# Substitutions in an antibody Fv against a Microvirga DUF2188 protein

The target was a DUF2188 domain-containing protein from Microvirga: MSEQDLYVIRASGEGWAVHLGEETLGRFGERPQAIEAAVVVAEASARQGKAAGVVLEEGDDQVPIWDAGRDAYSDLS

The starting design was an antibody Fv: VH: QVQLVQSGAEVKKPGASVKVSCKAFGYTFTSHYMHWVRQAPGQGLEWVGWIYPGSGYTNYAQKFQGRVTMTRDTSISTAYMELSRLRSDDTAVYYCARLAFGRQVPLIWGQGTMVTVSS VL: DIQMTQSPSSVSASVGDRVTIACRASESQILLLNWYQQRPGKAPQLLIYAASALASGVPSRFSGSGSGTDFTLTINSLQPEDFATYYCQQAGGTEYTFGGGTKLEIK

Predicted starting complex, target first:
């Protein structure tokens, strides 16, 4: 039931933070850094058999960035 | 096959500049950070900075601010690192590296470029 | 920026030994903590990413653990090919930083 890891990227001060639930897992100076980091850890979760995803928080919206069930994280695309 | 190929060794005098190139093969150059890391003889690894080739945005270690410039040419999938006002303690092997993420692409380092700064 | 303190700086061990290498961060919010192996004359190679995930092709005798500020690389049943230098590396904050390295030598 609670096996999904949803990583949320938020603006935080003059930078960007990655959250899992209420925990702040890391802070980054640039948004692409935060996205890259979130996708790396989401992929690691998926390799352990968990449902995993990454969303970017823009105001009141969450923009899907990556989902283990639908997206492949690949530098070849 | 994913590969990073760097320019050849350089010998420079103190006060000069050096520009090292790193050509990427086998992946989408514009979609992944390119890092530069150096290693002085017998010493550990030291992060210099990154460039995101898709945007051209850069981030440099504070130690190198004002002396390093990272650029790229997306038409030939090549990243560059230029270090100015060289001094003897800049003698090192300089690596470009694409730090791995995702299930499908392994971590890749270039072969390294030796830069020697001597009088 | 985040400083990484790695210990010990060197260790002598025999084939078959269990070896543990520690890495401590100056700040607690480390999302990406990686471990690299570097053999003499070679570029570093990724062993562990995200603190505990094994990179592709890495033997199961390697394991990583830790969170917050304290991280550990463990090599169970040391093999001849494991004699190398090991680095931790973080990708948090505004900079990426490496630990000072741990040289693993044959006793």
């Amino acid at each position: 039931m609670s096996e999904q890891d949803l990583y949320v990227i938020r603006a935080s001060g003059e930078g960007w933070a990655v959250h899992l639930g209420e925990e702040t897992l890391g802070r980054f100076g640039e948004r692409p850094q935060a996205i890259e980091a979130a996708v790396v850890v989401a992929e690691a979760s998926a390799r352990q058999g968990k449902a995993a995803g990454v969303v970017l928080e823009e105001g009141d919206d969450q923009v899907p960035i990556w989902d283990a069930g639908r997206d492949a994280y690949s530098d070849l695309s | 096959q994913v590969q990073l190929v760097q320019s050849g060794a350089e010998v420079k005098k103190p006060g000069a500049s050096v520009k090292v190139s790193c050509k990427a093969f086998g992946y989408t150059f514009t979609s992944h950070y390119m890092h530069w890391v150096r290693q002085a003889p017998g010493q550990g690894l030291e992060w210099v900075g990154w460039i995101y080739p898709g945007s051209g945005y850069t981030n440099y270690a504070q130690k190198f601010q004002g002396r390093v410039t990272m650029t790229r040419d997306t038409s030939i999938s090549t990243a560059y690192m230029e270090l100015s006002r060289l001094r003897s303690d800049d003698t090192a092997v300089y690596y470009c590296a694409r730090l791995a993420f995702g299930r499908q692409v392994p971590l890749i380092w270039g072969q390294g470029t030796m830069v020697t700064v001597s009088s | 920026d985040i400083q990484m303190t790695q210990s010990p700086s060197s260790v002598s061990a025999s084939v078959g030994d269990r070896v543990t290498i520690a890495c401590r961060a100056s700040e607690s919010q480390i999302l990406l903590l990686n471990w690299y192996q570097q053999r003499p004359g070679k570029a570093p190679q990724l062993l562990i990413y995200a603190a505990s995930a094994l990179a592709s092709g890495v033997p199961s005798r390697f394991s990583g653990s830790g969170s917050g500020t304290d991280f550990t690389l463990t090599i169970n049943s040391l093999q001849p090919e494991d004699f190398a230098t090991y680095y931790c590396q973080q990708a948090g904050g505004t900079e990426y930083t490496f630990g000072g390295g741990t040289k693993l030598e044959i006793k």

It had no reliably predicted position on the target. Every structure and effect reported here was computed, not measured. Binder residues are marked HC (heavy chain) or LC (light chain) and numbered sequentially along each chain.

## 1. HC T28L

HC T28L replaced a CDR-H1 threonine whose contacts were unknown. Once it was made, the binder was predicted to grip the target about as tightly as the start did. The leucine variant could not be placed reliably either, and the start remained the running best.

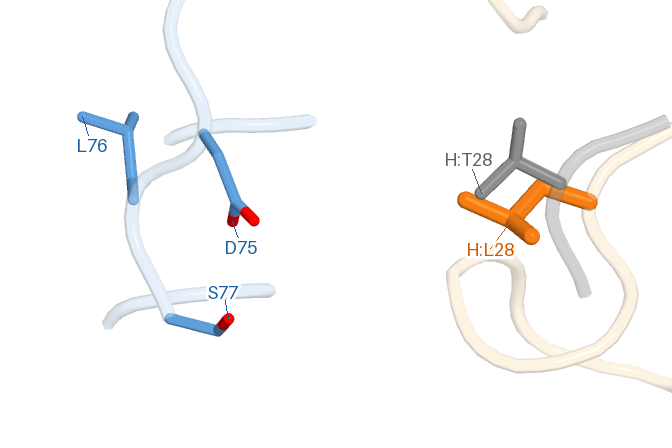
HC T28L near target D75, L76 and S77, with the old side chain gray, the new one orange and target residues blue. These views use one predicted model apiece and draw its polar contacts as dashes; a bond that most other predictions lack is treated as absent in the text.

## 2. LC Q29V

LC Q29V exchanged a polar CDR-L1 glutamine, also without known partners, for a branched hydrophobic residue. The variant was expected to bind less tightly than the running best and was dropped. No dependable structure was available to explain why.

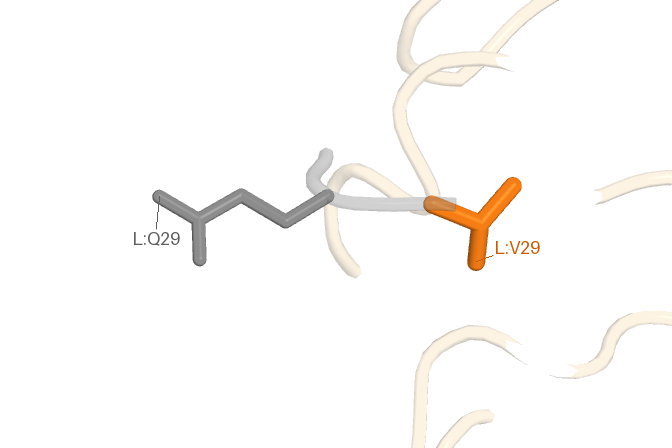
LC Q29V, with the old binder laid onto the new pose and no target residue near enough to draw.

## 3. HC F101Y

HC F101Y added a hydroxyl to a CDR-H3 ring whose contacts were undefined. In the modelled complex, the variant bound more favorably and became the running best. The Fv now had a defined position, although HC Y101 only grazed target V40. A more polar ring may have suited this spot, but so light a contact did not explain the gain.

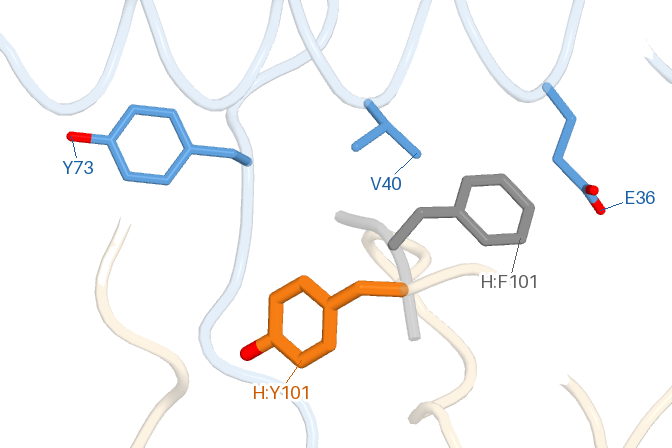
HC F101Y with target E36, V40 and Y73.

## 4. LC Y49V

LC Y49V shortened a framework tyrosine that rested against V40 in the target helix. The predicted outcome was a large loss of affinity, so the tyrosine stayed. The variant had no dependable placement. Valine was probably too short to cover the helix surface as the ring had.

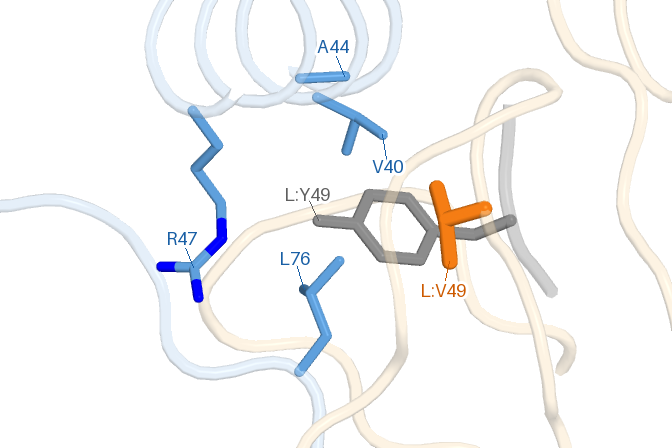
LC Y49V with target V40, A44, R47 and L76.

## 5. LC L31Y

LC L31Y enlarged a CDR-L1 leucine nestled among target V18, L25 and F28 on the strands and A37 and V41 on the helix. With it, the binder was predicted to rank far below the running best, and leucine was retained. The Fv could no longer be positioned with confidence. This hydrophobic pocket probably lacked room for a rigid ring and a partner for its hydroxyl.

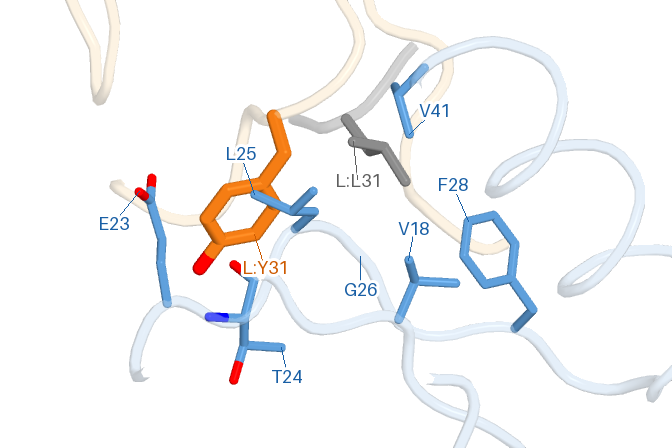
LC L31Y with target V18, L25, F28 and V41.

## 6. HC Y52L/Q104V

HC Y52L removed a CDR-H2 ring lying against target P32, and HC Q104V replaced a CDR-H3 glutamine that brushed target L76. The modelled complex seemed just as tightly bound, and neither was kept. HC L52 had no persistent contact, while HC V104 skimmed target D75. Neither original side chain appeared essential at this stage, though opposing effects could have cancelled.

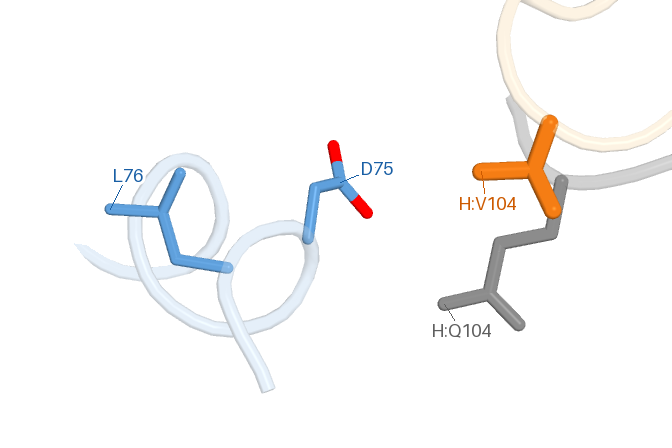
HC Q104V with target D75 and L76.

## 7. LC A53F

LC A53F put a ring on a CDR-L2 alanine that just reached target A44. Once it was made, the predicted grip stayed about the same, and alanine was retained. LC F53 lay against target A44 and Q48. Covering this end of the helix apparently added little.

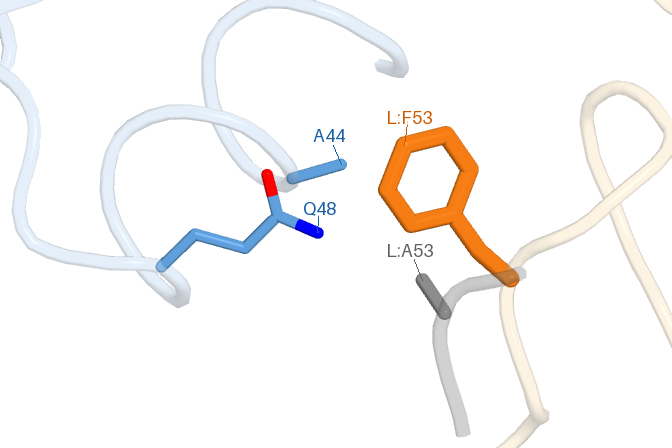
LC A53F with target A44 and Q48.

## 8. LC Y49R/G92Y

LC Y49R placed a charge where the framework ring met target V40. LC G92Y added bulk at a CDR-L3 glycine in light contact with target R27, F28 and Q33. The variant was expected to bind far less tightly and was discarded.

No reliable arrangement emerged. Losing the ring may have hurt, as with LC Y49V, but crowding at LC position 92 could also have contributed.

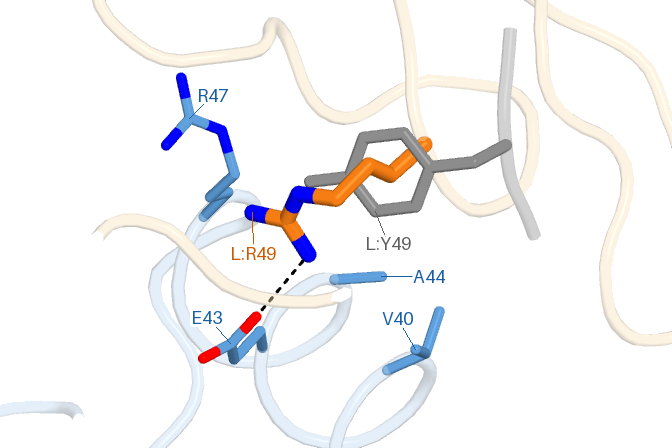
LC Y49R with target V40, E43, A44 and R47.

## 9. HC Y33R/P106A

HC Y33R replaced a CDR-H1 tyrosine set against target P32 and Q33, while HC P106A replaced a CDR-H3 proline with no lasting target contact. In the computed complex, the variant bound less favorably, and both were set aside. Its position on the target was uncertain. Arginine may have fitted poorly, or alanine may have loosened the loop, and the two effects could not be separated.

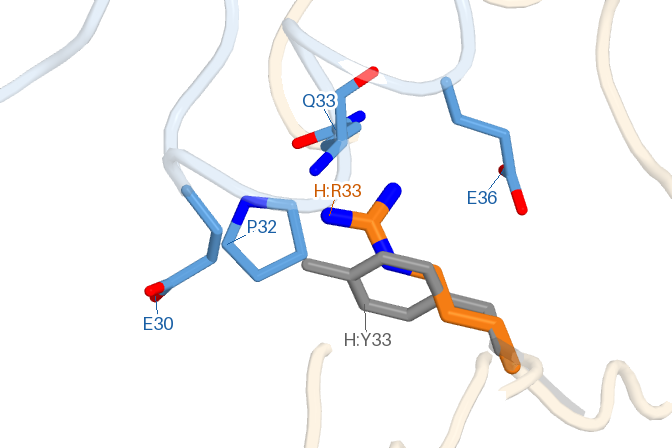
HC Y33R, laid onto the earlier design's pose, with target E30, P32, Q33 and E36.

## 10. HC Y33L/Y52W

HC Y33L/Y52W changed both tyrosines touching target P32, the first of which also met target Q33. The prediction was essentially no change in affinity, so the pair was not carried forward.

HC L33 contacted target P32 and E36, and HC W52 reached target P32, Y73 and S77. Elsewhere, HC W50 settled against target Q33 and HC Y57 against target E30, while LC Y96 moved its hydrogen bond from target Q33 to E36. The interface seemed to have traded one set of contacts for a comparable one.

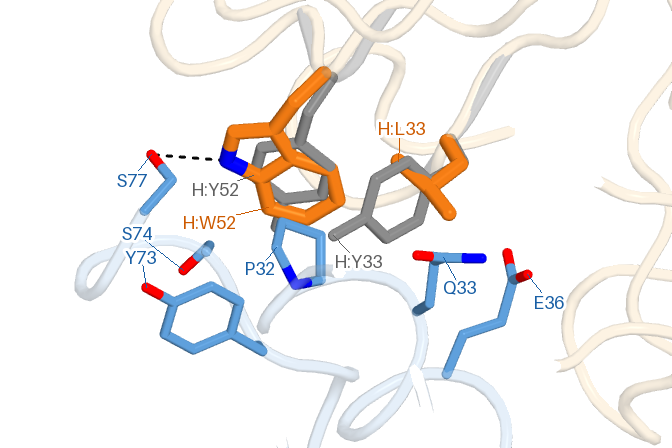
HC Y33L/Y52W, with the old binder laid onto the new pose, near target P32, Q33, E36, Y73 and S77.

## 11. LC G93S

LC G93S altered a CDR-L3 glycine that shared a backbone-to-backbone hydrogen bond with target R27. The binder was predicted to rank alongside the running best, which stayed unchanged. LC S93 lacked that bond and lightly touched target R27, F28, G29 and Q33. Either the bond mattered little or these contacts made up for it.

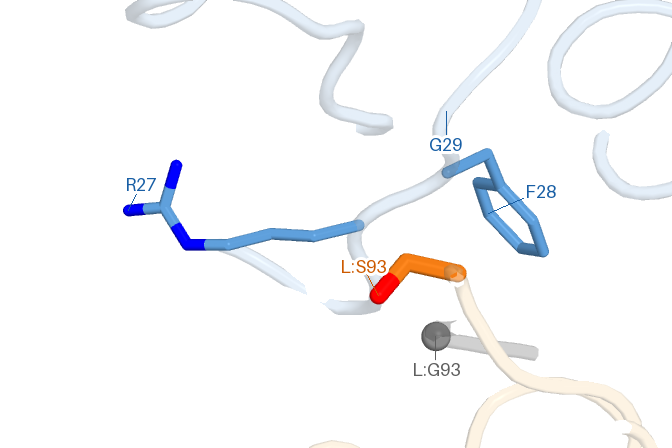
LC G93S with target R27, F28 and G29.

## 12. HC Y57S/LC Q29E

HC Y57S shrank a CDR-H2 tyrosine that grazed target E30. LC Q29E put a negative charge on a side chain that had hydrogen-bonded to the backbone of target T24. With both, the modelled complex seemed far more tightly bound, and this variant became the running best.

HC S57 formed a hydrogen bond to target E30, as did HC Y33. LC E29 lay against target T24 and made a salt bridge with target R27. The small serine plausibly let both hydroxyls reach the target's carboxylate, but this variant alone could not divide the credit.

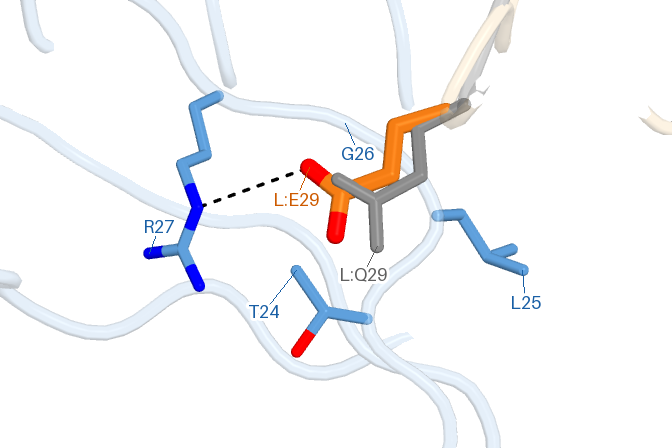
LC Q29E with target T24, L25, G26 and R27.

## 13. LC E29Q

LC E29Q restored glutamine where glutamate had touched target T24 and paired with target R27. Once it was made, the binder was predicted to hold on about as tightly, and the running best kept its glutamate.

LC Q29 only skimmed target T24 through R27. The salt bridge thus appeared dispensable, perhaps because water competed for the charges, which pointed to HC Y57S as the main source of the preceding gain.

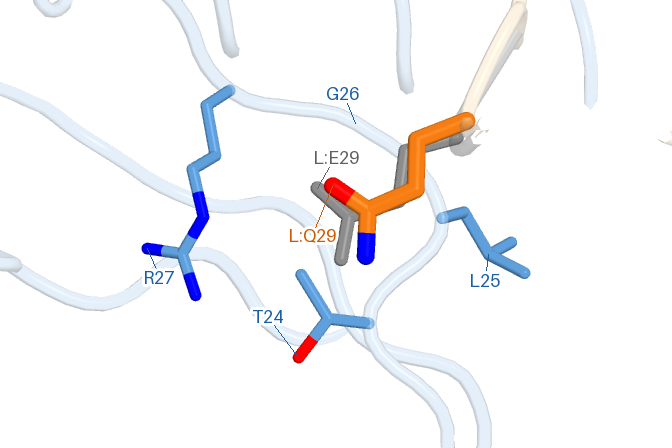
LC E29Q with target T24, L25, G26 and R27.

## 14. HC W50L/Y101H

HC W50L replaced a CDR-H2 tryptophan resting on target E30, and HC Y101H replaced the tyrosine that by now leaned on target L76. The variant was expected to bind as well as the running best and was not adopted. HC L50 brushed target Q33, and HC H101 brushed target V40. Neither large ring seemed essential, and histidine may have served as another polar aromatic at HC position 101.

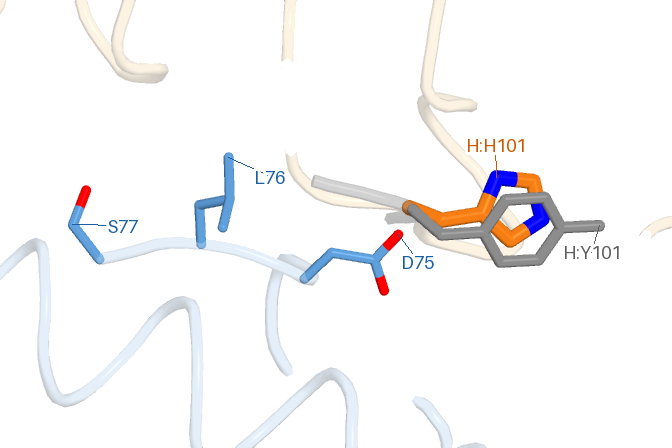
HC Y101H with target D75, L76 and S77.

## 15. HC G102F

HC G102F added a ring to a CDR-H3 glycine that made only glancing contact with target E43 and L76. In the modelled complex, the variant bound more favorably and became the running best. HC F102 sat against target I35, E36 and V39. It probably buried hydrophobic helix surface that glycine had left uncovered.

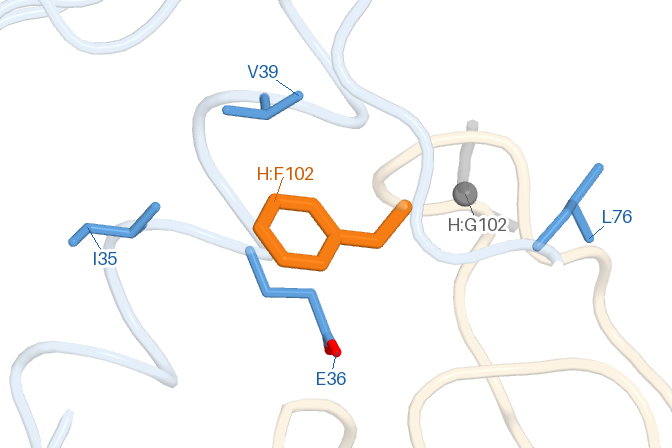
HC G102F with target I35, E36, V39 and L76.

## 16. HC Q104Y

HC Q104Y replaced the CDR-H3 glutamine, which now hydrogen-bonded to target S74 and lay against target S74 and L76. The predicted outcome was a loss of affinity, so glutamine stayed.

HC Y104 and HC F102 both gained contact with target Y73, but the glutamine's contacts were gone. Valine had been tolerated here alongside HC Y52L, before the hydrogen bond appeared. The cost may therefore have come from tyrosine's bulk or from losing contacts that formed only later.

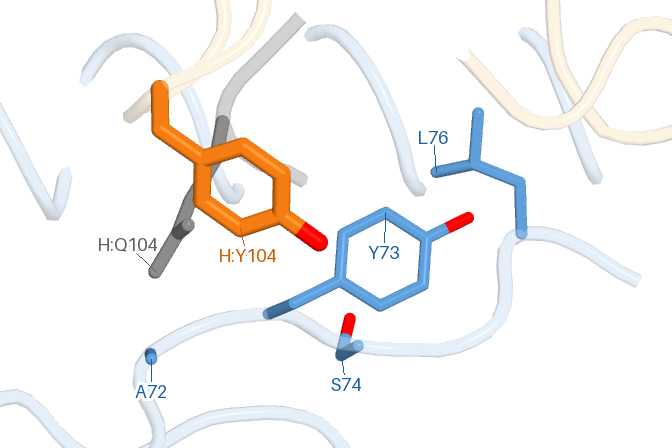
HC Q104Y with target A72, Y73, S74 and L76.

## The final design

The overall best carried HC Y57S/F101Y/G102F and LC Q29E: VH: QVQLVQSGAEVKKPGASVKVSCKAFGYTFTSHYMHWVRQAPGQGLEWVGWIYPGSGSTNYAQKFQGRVTMTRDTSISTAYMELSRLRSDDTAVYYCARLAYFRQVPLIWGQGTMVTVSS VL: DIQMTQSPSSVSASVGDRVTIACRASESEILLLNWYQQRPGKAPQLLIYAASALASGVPSRFSGSGSGTDFTLTINSLQPEDFATYYCQQAGGTEYTFGGGTKLEIK

It was predicted to bind far better than the start, with a confidently modelled interface.

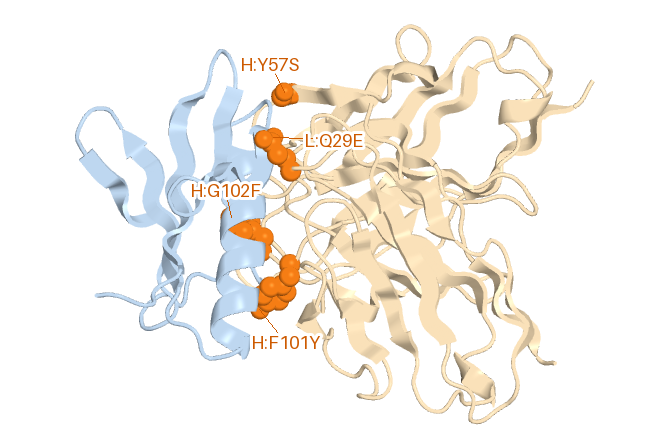
The whole final complex, with the target pale blue, the binder pale orange and side chains that differ from the start as orange spheres.

## What this target wants from a binder

The predictions favor well-fitted hydrophobic side chains along the target helix: leucine at LC 31 in the pocket between helix and strands, phenylalanine at HC 102 against target I35 and V39, and tyrosine at LC 49. In the final model, that tyrosine covered target V40 and hydrogen-bonded to target E43 and R47.

At the target's loops, they favor polar partners. Target E30 suited a small hydroxyl at HC 57, supported by HC Y33, and target S74 suited glutamine at HC 104. Target D75 was held by a salt bridge with HC R103 and hydrogen bonds with HC T28 and H32, though none was varied in a confidently placed design. Tyrosine was preferred to phenylalanine at HC 101, and a polar residue at LC 29 did not need a charge.

The predictions argue against a bulky ring at LC 31 or HC 104, valine at LC 29, and removing the ring at LC 49. HC Y33R/P106A was also unfavorable as a pair. Added contact alone, as with LC A53F, did not ensure tighter predicted binding.